# Nanobody substitutions against a DUF1488 protein

The target was a DUF1488 domain-containing protein from Hyphomicrobiales.

Target sequence: MIIECFDGGIVRLTEPFDFRNFKLALHADANSETQGWKGITLLDDRDALVSIDLVPTLAGRPDDASWDRRYAEMVAKARQHGWIDAERQAIRAHIERAR

Starting nanobody, numbered sequentially along the chain: EVQLVESGGGLVQAGGSLRLSCAASGFTVSDYNMGWYRQAPGKQRVVVASIFSGGSTYYANSVKGRFTISRDNAKNTVYLQMNSLKPEDTAVYYCARLHPNSPIDVESWGQGTQVTVSS

In silico complex, binder last:
């Protein structure tokens, strides 16, 4: 799944049924600002933290009843692999800088 | 061919130190997320430390402050410095290559190196 970040603090979820991938896409319009995306922390040029609780609240979250369980399963596996920042309750994501 | 070759394991007394090395070939270590995992007898293989492609690190709570993951890009090698070793650190230690975008998959494993900590 992809956490899409836009100018004006706008965040959307795309590819919501891809539980094998987790990345953050910074769109070109978003890179010129110091504005924060709520629940998202940029660690460095390549990695960010995305709040676990943020993702189910995003536009693009499916209305599928099984989605919450499958997302929770992905988070549990990510925790087992050390992709969870325990202090912030956030998932590490690779940053892709989109157009 | 992706290859991960661990070395530096052995027998050490509690409180001692070891440095594990993972020599990688077939890819550039700084382009990937890399990790050290361990498996104690009869237990699941679990992550110990990771170094992400951007240079940030993760440590399991049981090793935080005692273990340090690092990489040497010139040698294409990942290290695990293990200090203040305890008997519960006894395990086979595995080097792993992770996909940049996959929080749930290990792409490649090394063969493992045994670490035994005696009390």

All structures and binding outcomes here were computed, and none was measured.

## Round 1: N101M and V106W

In the starting nanobody, the first template, CDR3 residue N101 formed a backbone hydrogen bond with target F22 and lay against K23, while V106 grazed target H81. The double substitution was far inferior by the score. No reliable binding pose emerged, so neither change could be singled out.

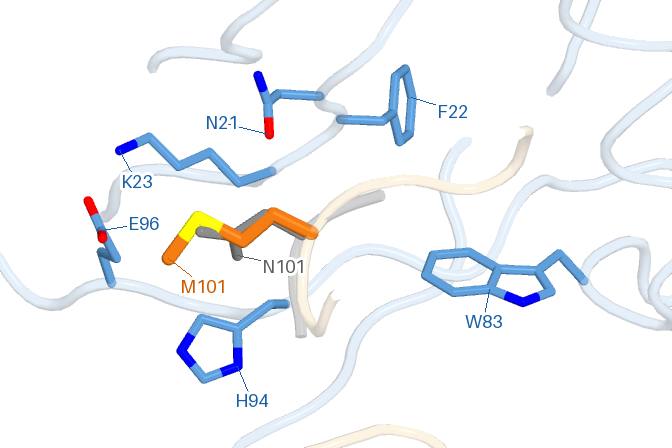
N101M beside target F22 and K23, with the old side chain gray, the new one orange and target residues blue. Only one of the repeated predictions is pictured each time, with dashes for its possible hydrogen bonds; the text goes by what most predictions agree on, which may be fewer bonds.

## Round 2: G54R and Y58T

In CDR2, G54 brushed target D44, R46 and D47, and Y58 rested on target G82. Predicted affinity was much lower, and the binder could not be placed with confidence. Arginine may have crowded the loop, or the tyrosine ring may have been needed.

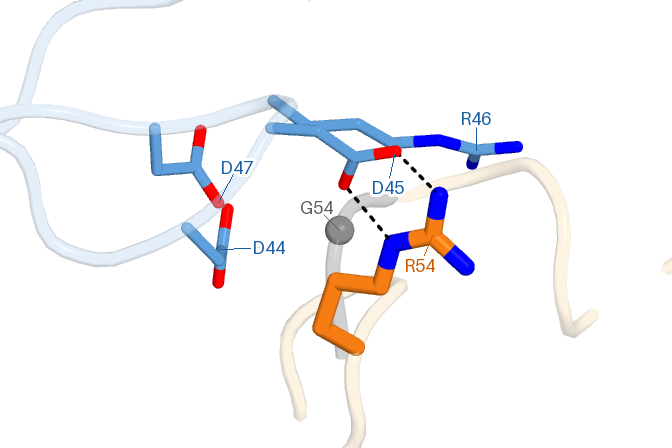
G54R near target D44, R46 and D47.

## Round 3: N101D

This substitution put a negative charge on the residue touching target F22 and K23. It was superior by the score and became the template. D101 kept both contacts and added a salt bridge to target K23. Aspartate is close to asparagine in shape, so it probably gained the charge pair without disturbing the backbone.

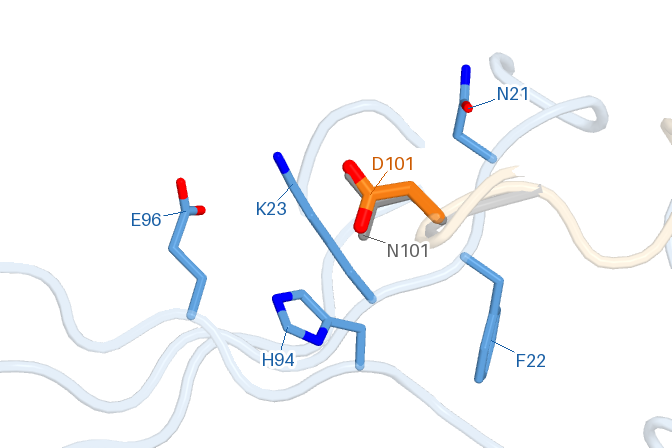
N101D beside target F22 and K23.

## Round 4: F52Y and Y58N

Binder F52 lay against target W83 and R92, and Y58 against target G82. The pair scored far below the template and gave no dependable pose. The added hydroxyl, the lost ring or both may have upset the fit of CDR2.

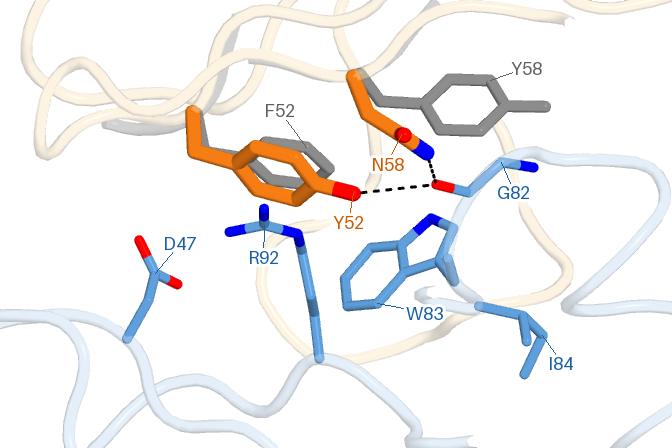
F52Y and Y58N near target G82, W83 and R92.

## Round 5: S30Y and S56D

The backbone of S30 in CDR1 hydrogen-bonded to target R46, and S56 in CDR2 bonded to target R92. Predicted affinity fell. Y30 kept the backbone bond, and D56 formed a salt bridge with target R92, so the contacts did not explain the decline.

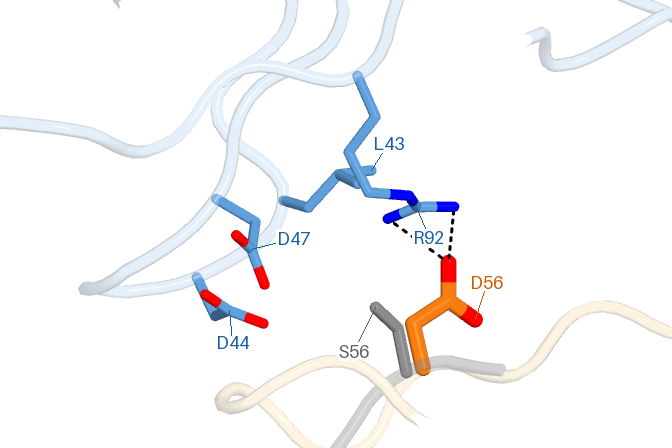
S56D beside target D44, D47 and R92.

## Round 6: F52G

This substitution removed the ring that met target W83 and R92. The result was far inferior by the score, with no trustworthy pose. The ring probably supplied important packing, although glycine may also have loosened the backbone.

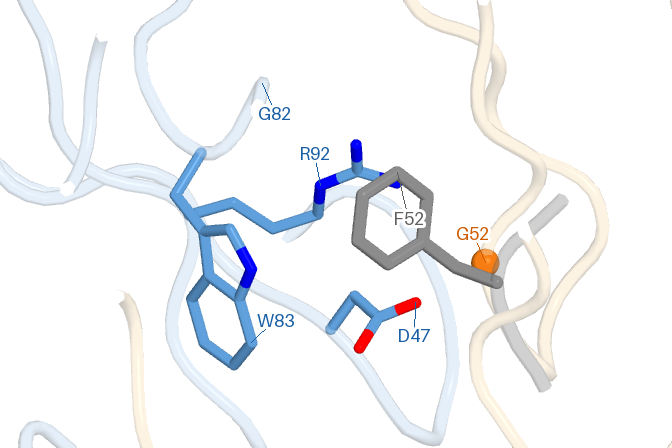
F52G near target W83 and R92.

## Round 7: D101P and D105E

In CDR3, D101 paired with target K23 and bonded to the F22 backbone, while D105 paired with target R20. Predicted affinity was lower than the template's. E105 kept its salt bridge, and binder P100 gained contact with target H94. P101 retained the backbone bond and touched target N21 and K23, but lost the charge pair, a likely cause of the drop.

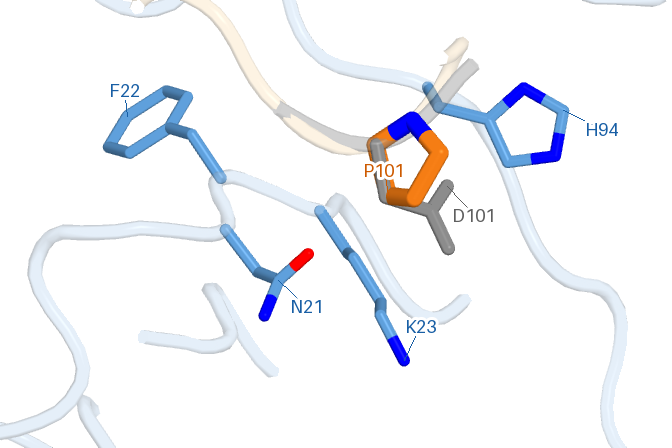
D101P beside target N21, F22 and K23.

## Round 8: G54A and Y58N

Binder G54 lay at the edge of target D44, R46 and D47, and Y58 covered target G82. By the score, the variant was far inferior. Its pose was uncertain, as in the earlier pairs that changed either position, and the two effects could not be separated.

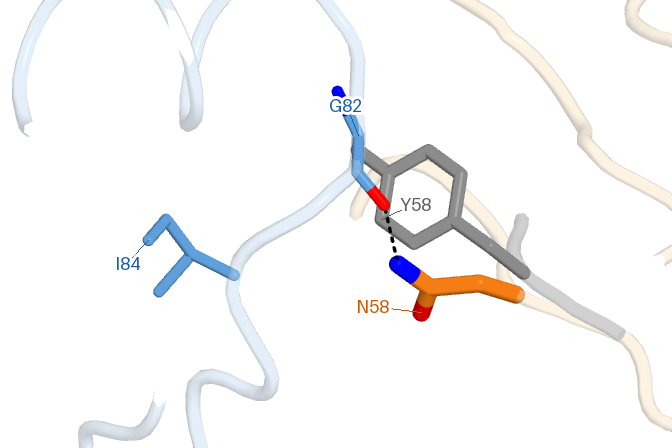
Y58N near target G82 and I84.

## Round 9: S53T and D105E

S53 in CDR2 only skimmed target R46 and D47, while D105 formed the salt bridge to target R20. Predicted affinity rose, and both substitutions entered the template. T53 hydrogen-bonded to target D47, E105 kept the bridge, and binder P100 again met target H94. Threonine's branching may have oriented its hydroxyl, but neither change was tested alone.

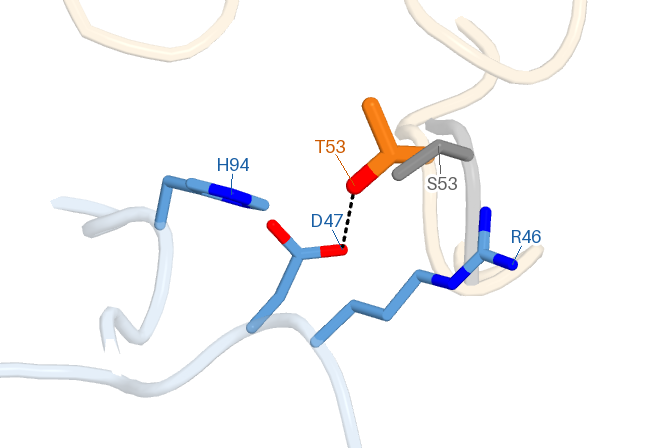
S53T beside target R46 and D47.

## Round 10: I104S and V106S

I104 in CDR3 sat against target R20 and K77 and bonded through its backbone to target H81, which V106 grazed. The serine pair proved inferior by the score. S104 kept only the target K77 contact, S106 made no lasting contact, and binder D101 lost its salt bridge. Serine was probably too small and polar to cover the hydrocarbon stems of the target's arginine and lysine.

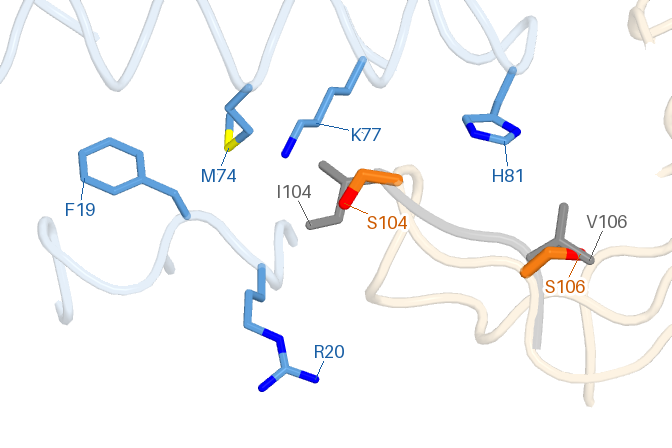
I104S and V106S near target R20, K77 and H81.

## Round 11: N33P and I104V

N33 in CDR1 touched target W83, and I104 contacted target R20, K77 and H81. This design had higher predicted affinity and became the template. Both new residues kept those contacts, while backbone bonds from binder S30 and G54 to target R46 and D47 disappeared. The contacts did not account for the gain, though proline may have stiffened CDR1.

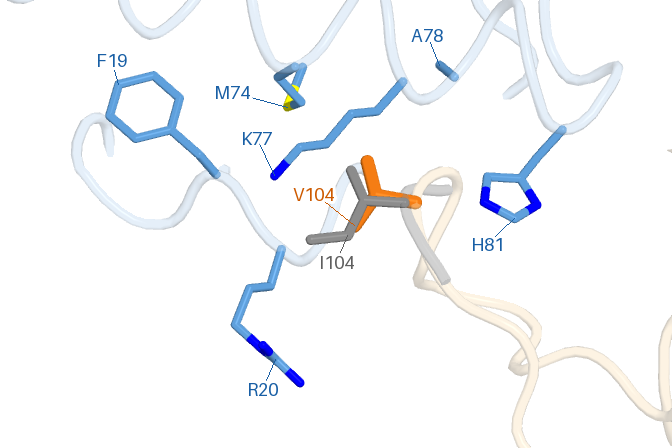
I104V beside target R20, K77 and H81.

## Round 12: T57D and S102F

T57 in CDR2 scarcely reached target R92, and S102 in CDR3 hydrogen-bonded to the target R20 backbone. Predicted affinity dropped sharply. D57 remained peripheral, while F102 spread across target R20, N21, F22, M74 and A78. The serine's bond was gone, however, and binder D101 lost its backbone bond as L98 and P100 left target W83 and H94. The bulky ring probably displaced CDR3.

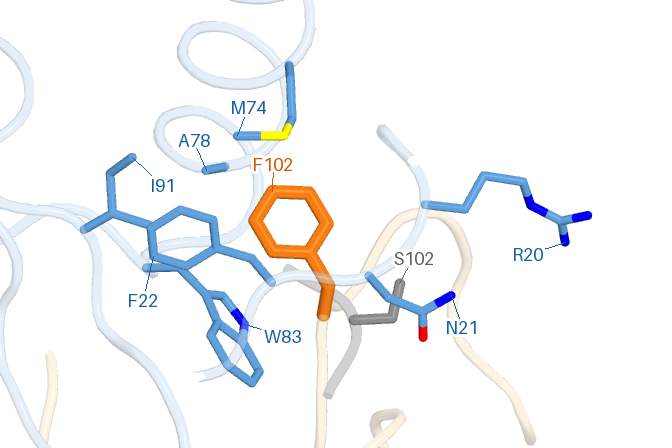
S102F among target R20, N21, F22, M74 and A78.

## Round 13: F52A and S102F

These substitutions replaced the ring against target W83 and R92 and the serine bonded to target R20. The design was far inferior by the score and had no convincing pose. Weakening CDR2 and CDR3 together was a plausible cause.

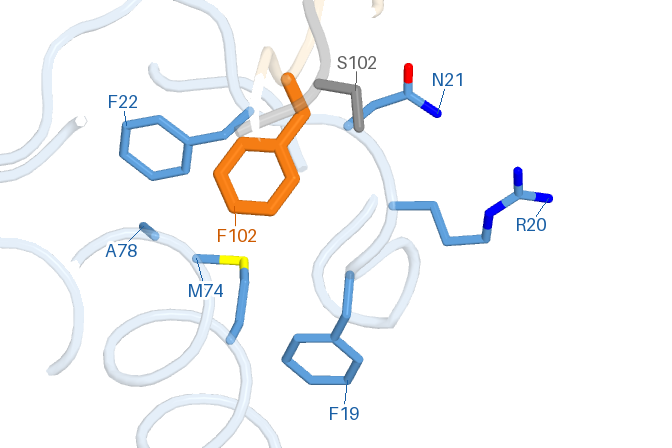
S102F near target R20, F22 and M74.

## Round 14: S50T and F52R

In CDR2, S50 lightly touched target H81, and F52 leaned on target W83 and R92. Predicted affinity came out lower. T50 made only glancing contacts. R52 formed a salt bridge with target D47 but left W83, as did binder L98, and S56 lost its bond to target R92. The new charge pair apparently did not repay these losses.

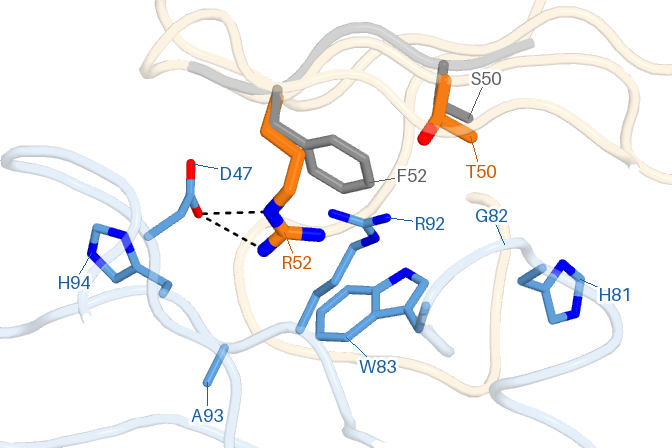
F52R and S50T near target D47, H81, W83 and R92.

## Round 15: F52K and S56D

Binder F52 and S56 both contacted target R92, and F52 also met target W83. The score placed this pair far below the template. K52 touched only target W83, while D56 formed a salt bridge with target R92. Despite contacts gained elsewhere, lysine was probably a poor replacement for the ring, and S56D may have contributed.

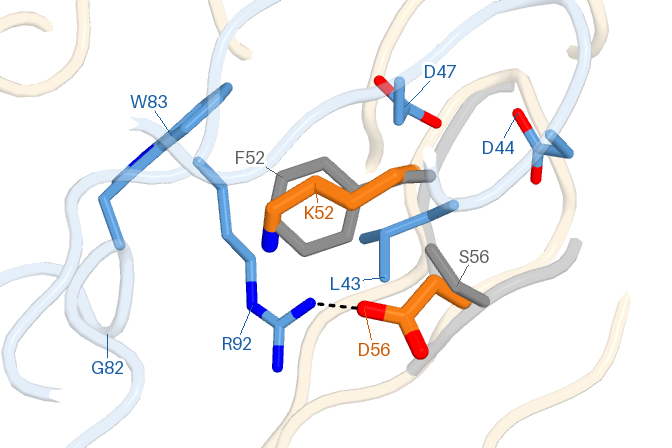
F52K and S56D beside target W83 and R92.

## Round 16: F52Y and V104F

Binder F52 met target W83 and R92, while V104 touched target R20 and K77 and bonded to H81. Predicted affinity was far lower. Y52 kept its packing and added a hydrogen bond to the target G82 backbone. F104 gained packing against target F19 and H81 but lost its backbone bond, and binder P100 and P103 left target H94 and N21. The larger side chains may together have shifted CDR3.

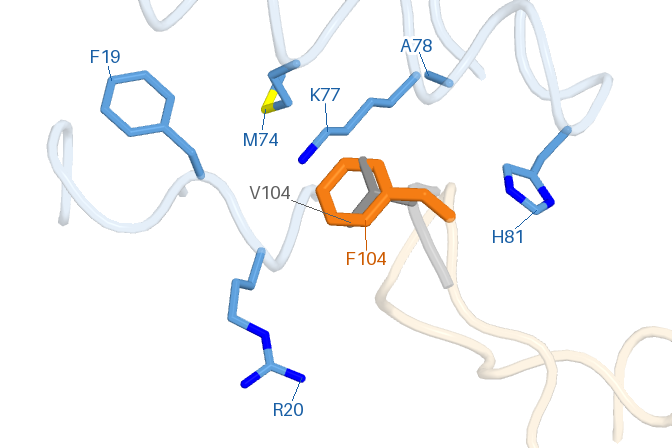
V104F among target F19, R20, K77 and H81.

## Round 17: F52W and S102Q

This pair enlarged the ring against target W83 and R92 and replaced the serine bonded to target R20. It was inferior by the score. W52 additionally reached target D47, but Q102 made only faint contacts, binder L98 left target W83, and D101 lost its salt bridge. Either larger residue may have unsettled CDR3.

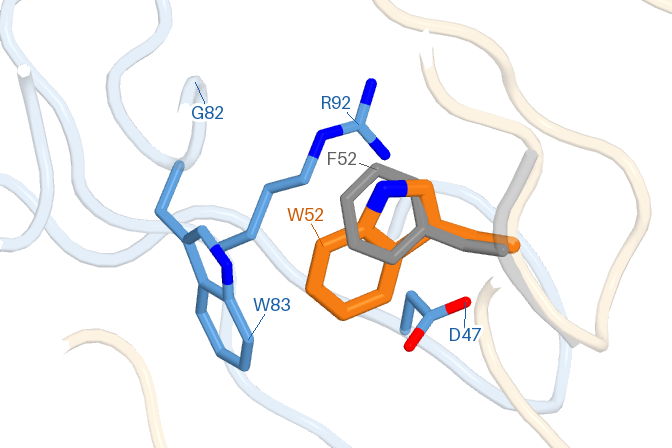
F52W beside target D47, W83 and R92.

## Round 18: P100R and V104F

In CDR3, P100 rested on target H94, and V104 contacted target R20, K77 and H81. Predicted affinity was essentially unchanged, so the template stayed. Both new residues kept those contacts, and F104 added packing against target H81. Binder G54 regained its bond to target D47 while D101 lost its salt bridge, so gains and losses may have cancelled.

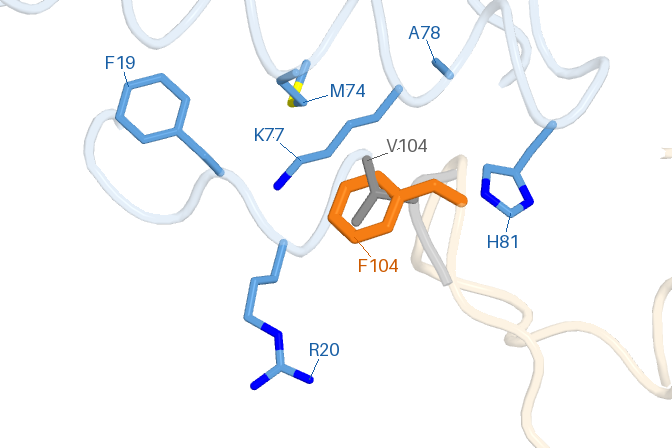
V104F near target R20, K77 and H81.

## The best design and what the predictions favored

The best design came from round 11 and carried N33P, S53T, N101D, I104V and D105E. It was far superior to the start by the score, with a confidently predicted interface.

Final sequence: EVQLVESGGGLVQAGGSLRLSCAASGFTVSDYPMGWYRQAPGKQRVVVASIFTGGSTYYANSVKGRFTISRDNAKNTVYLQMNSLKPEDTAVYYCARLHPDSPVEVESWGQGTQVTVSS

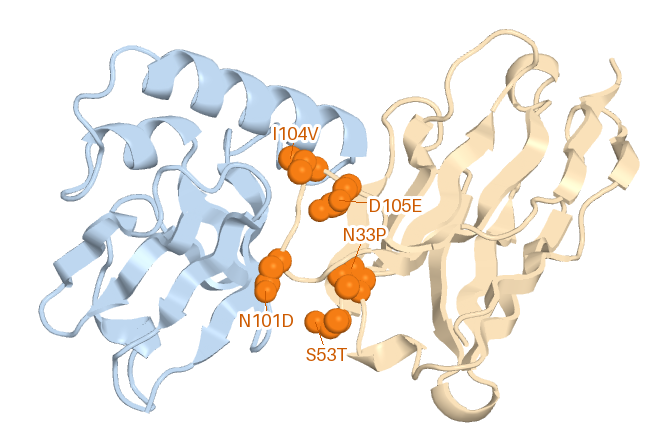
The final complex, with the target pale blue, the binder pale orange and side chains that differ from the start as orange spheres.

In CDR3, the predictions favored acidic residues at 101 and 105, facing target K23 and R20, although N101D was the only gain traced to a single substitution. Between them, they favored a small hydrogen-bonding serine at 102 and a hydrophobic residue at 104. Binder P103, never varied, lay against target N21, F22, A78 and W83.

Target W83 was also covered by binder P33, L98 and F52, and every design that replaced this phenylalanine scored lower. The favored CDR2 had threonine at 53, glycine at 54, serine at 56 bonded to target R92, and tyrosine at 58 over target G82. Framework Y37 and V47, also never varied, contacted target H81.

Mostly on the evidence of paired substitutions, the predictions disfavored bulk at 102, serine at 104, aspartate at 56 and loss of the ring at 58. Added contacts or salt bridges generally did not raise predicted affinity when established CDR3 contacts were lost in exchange.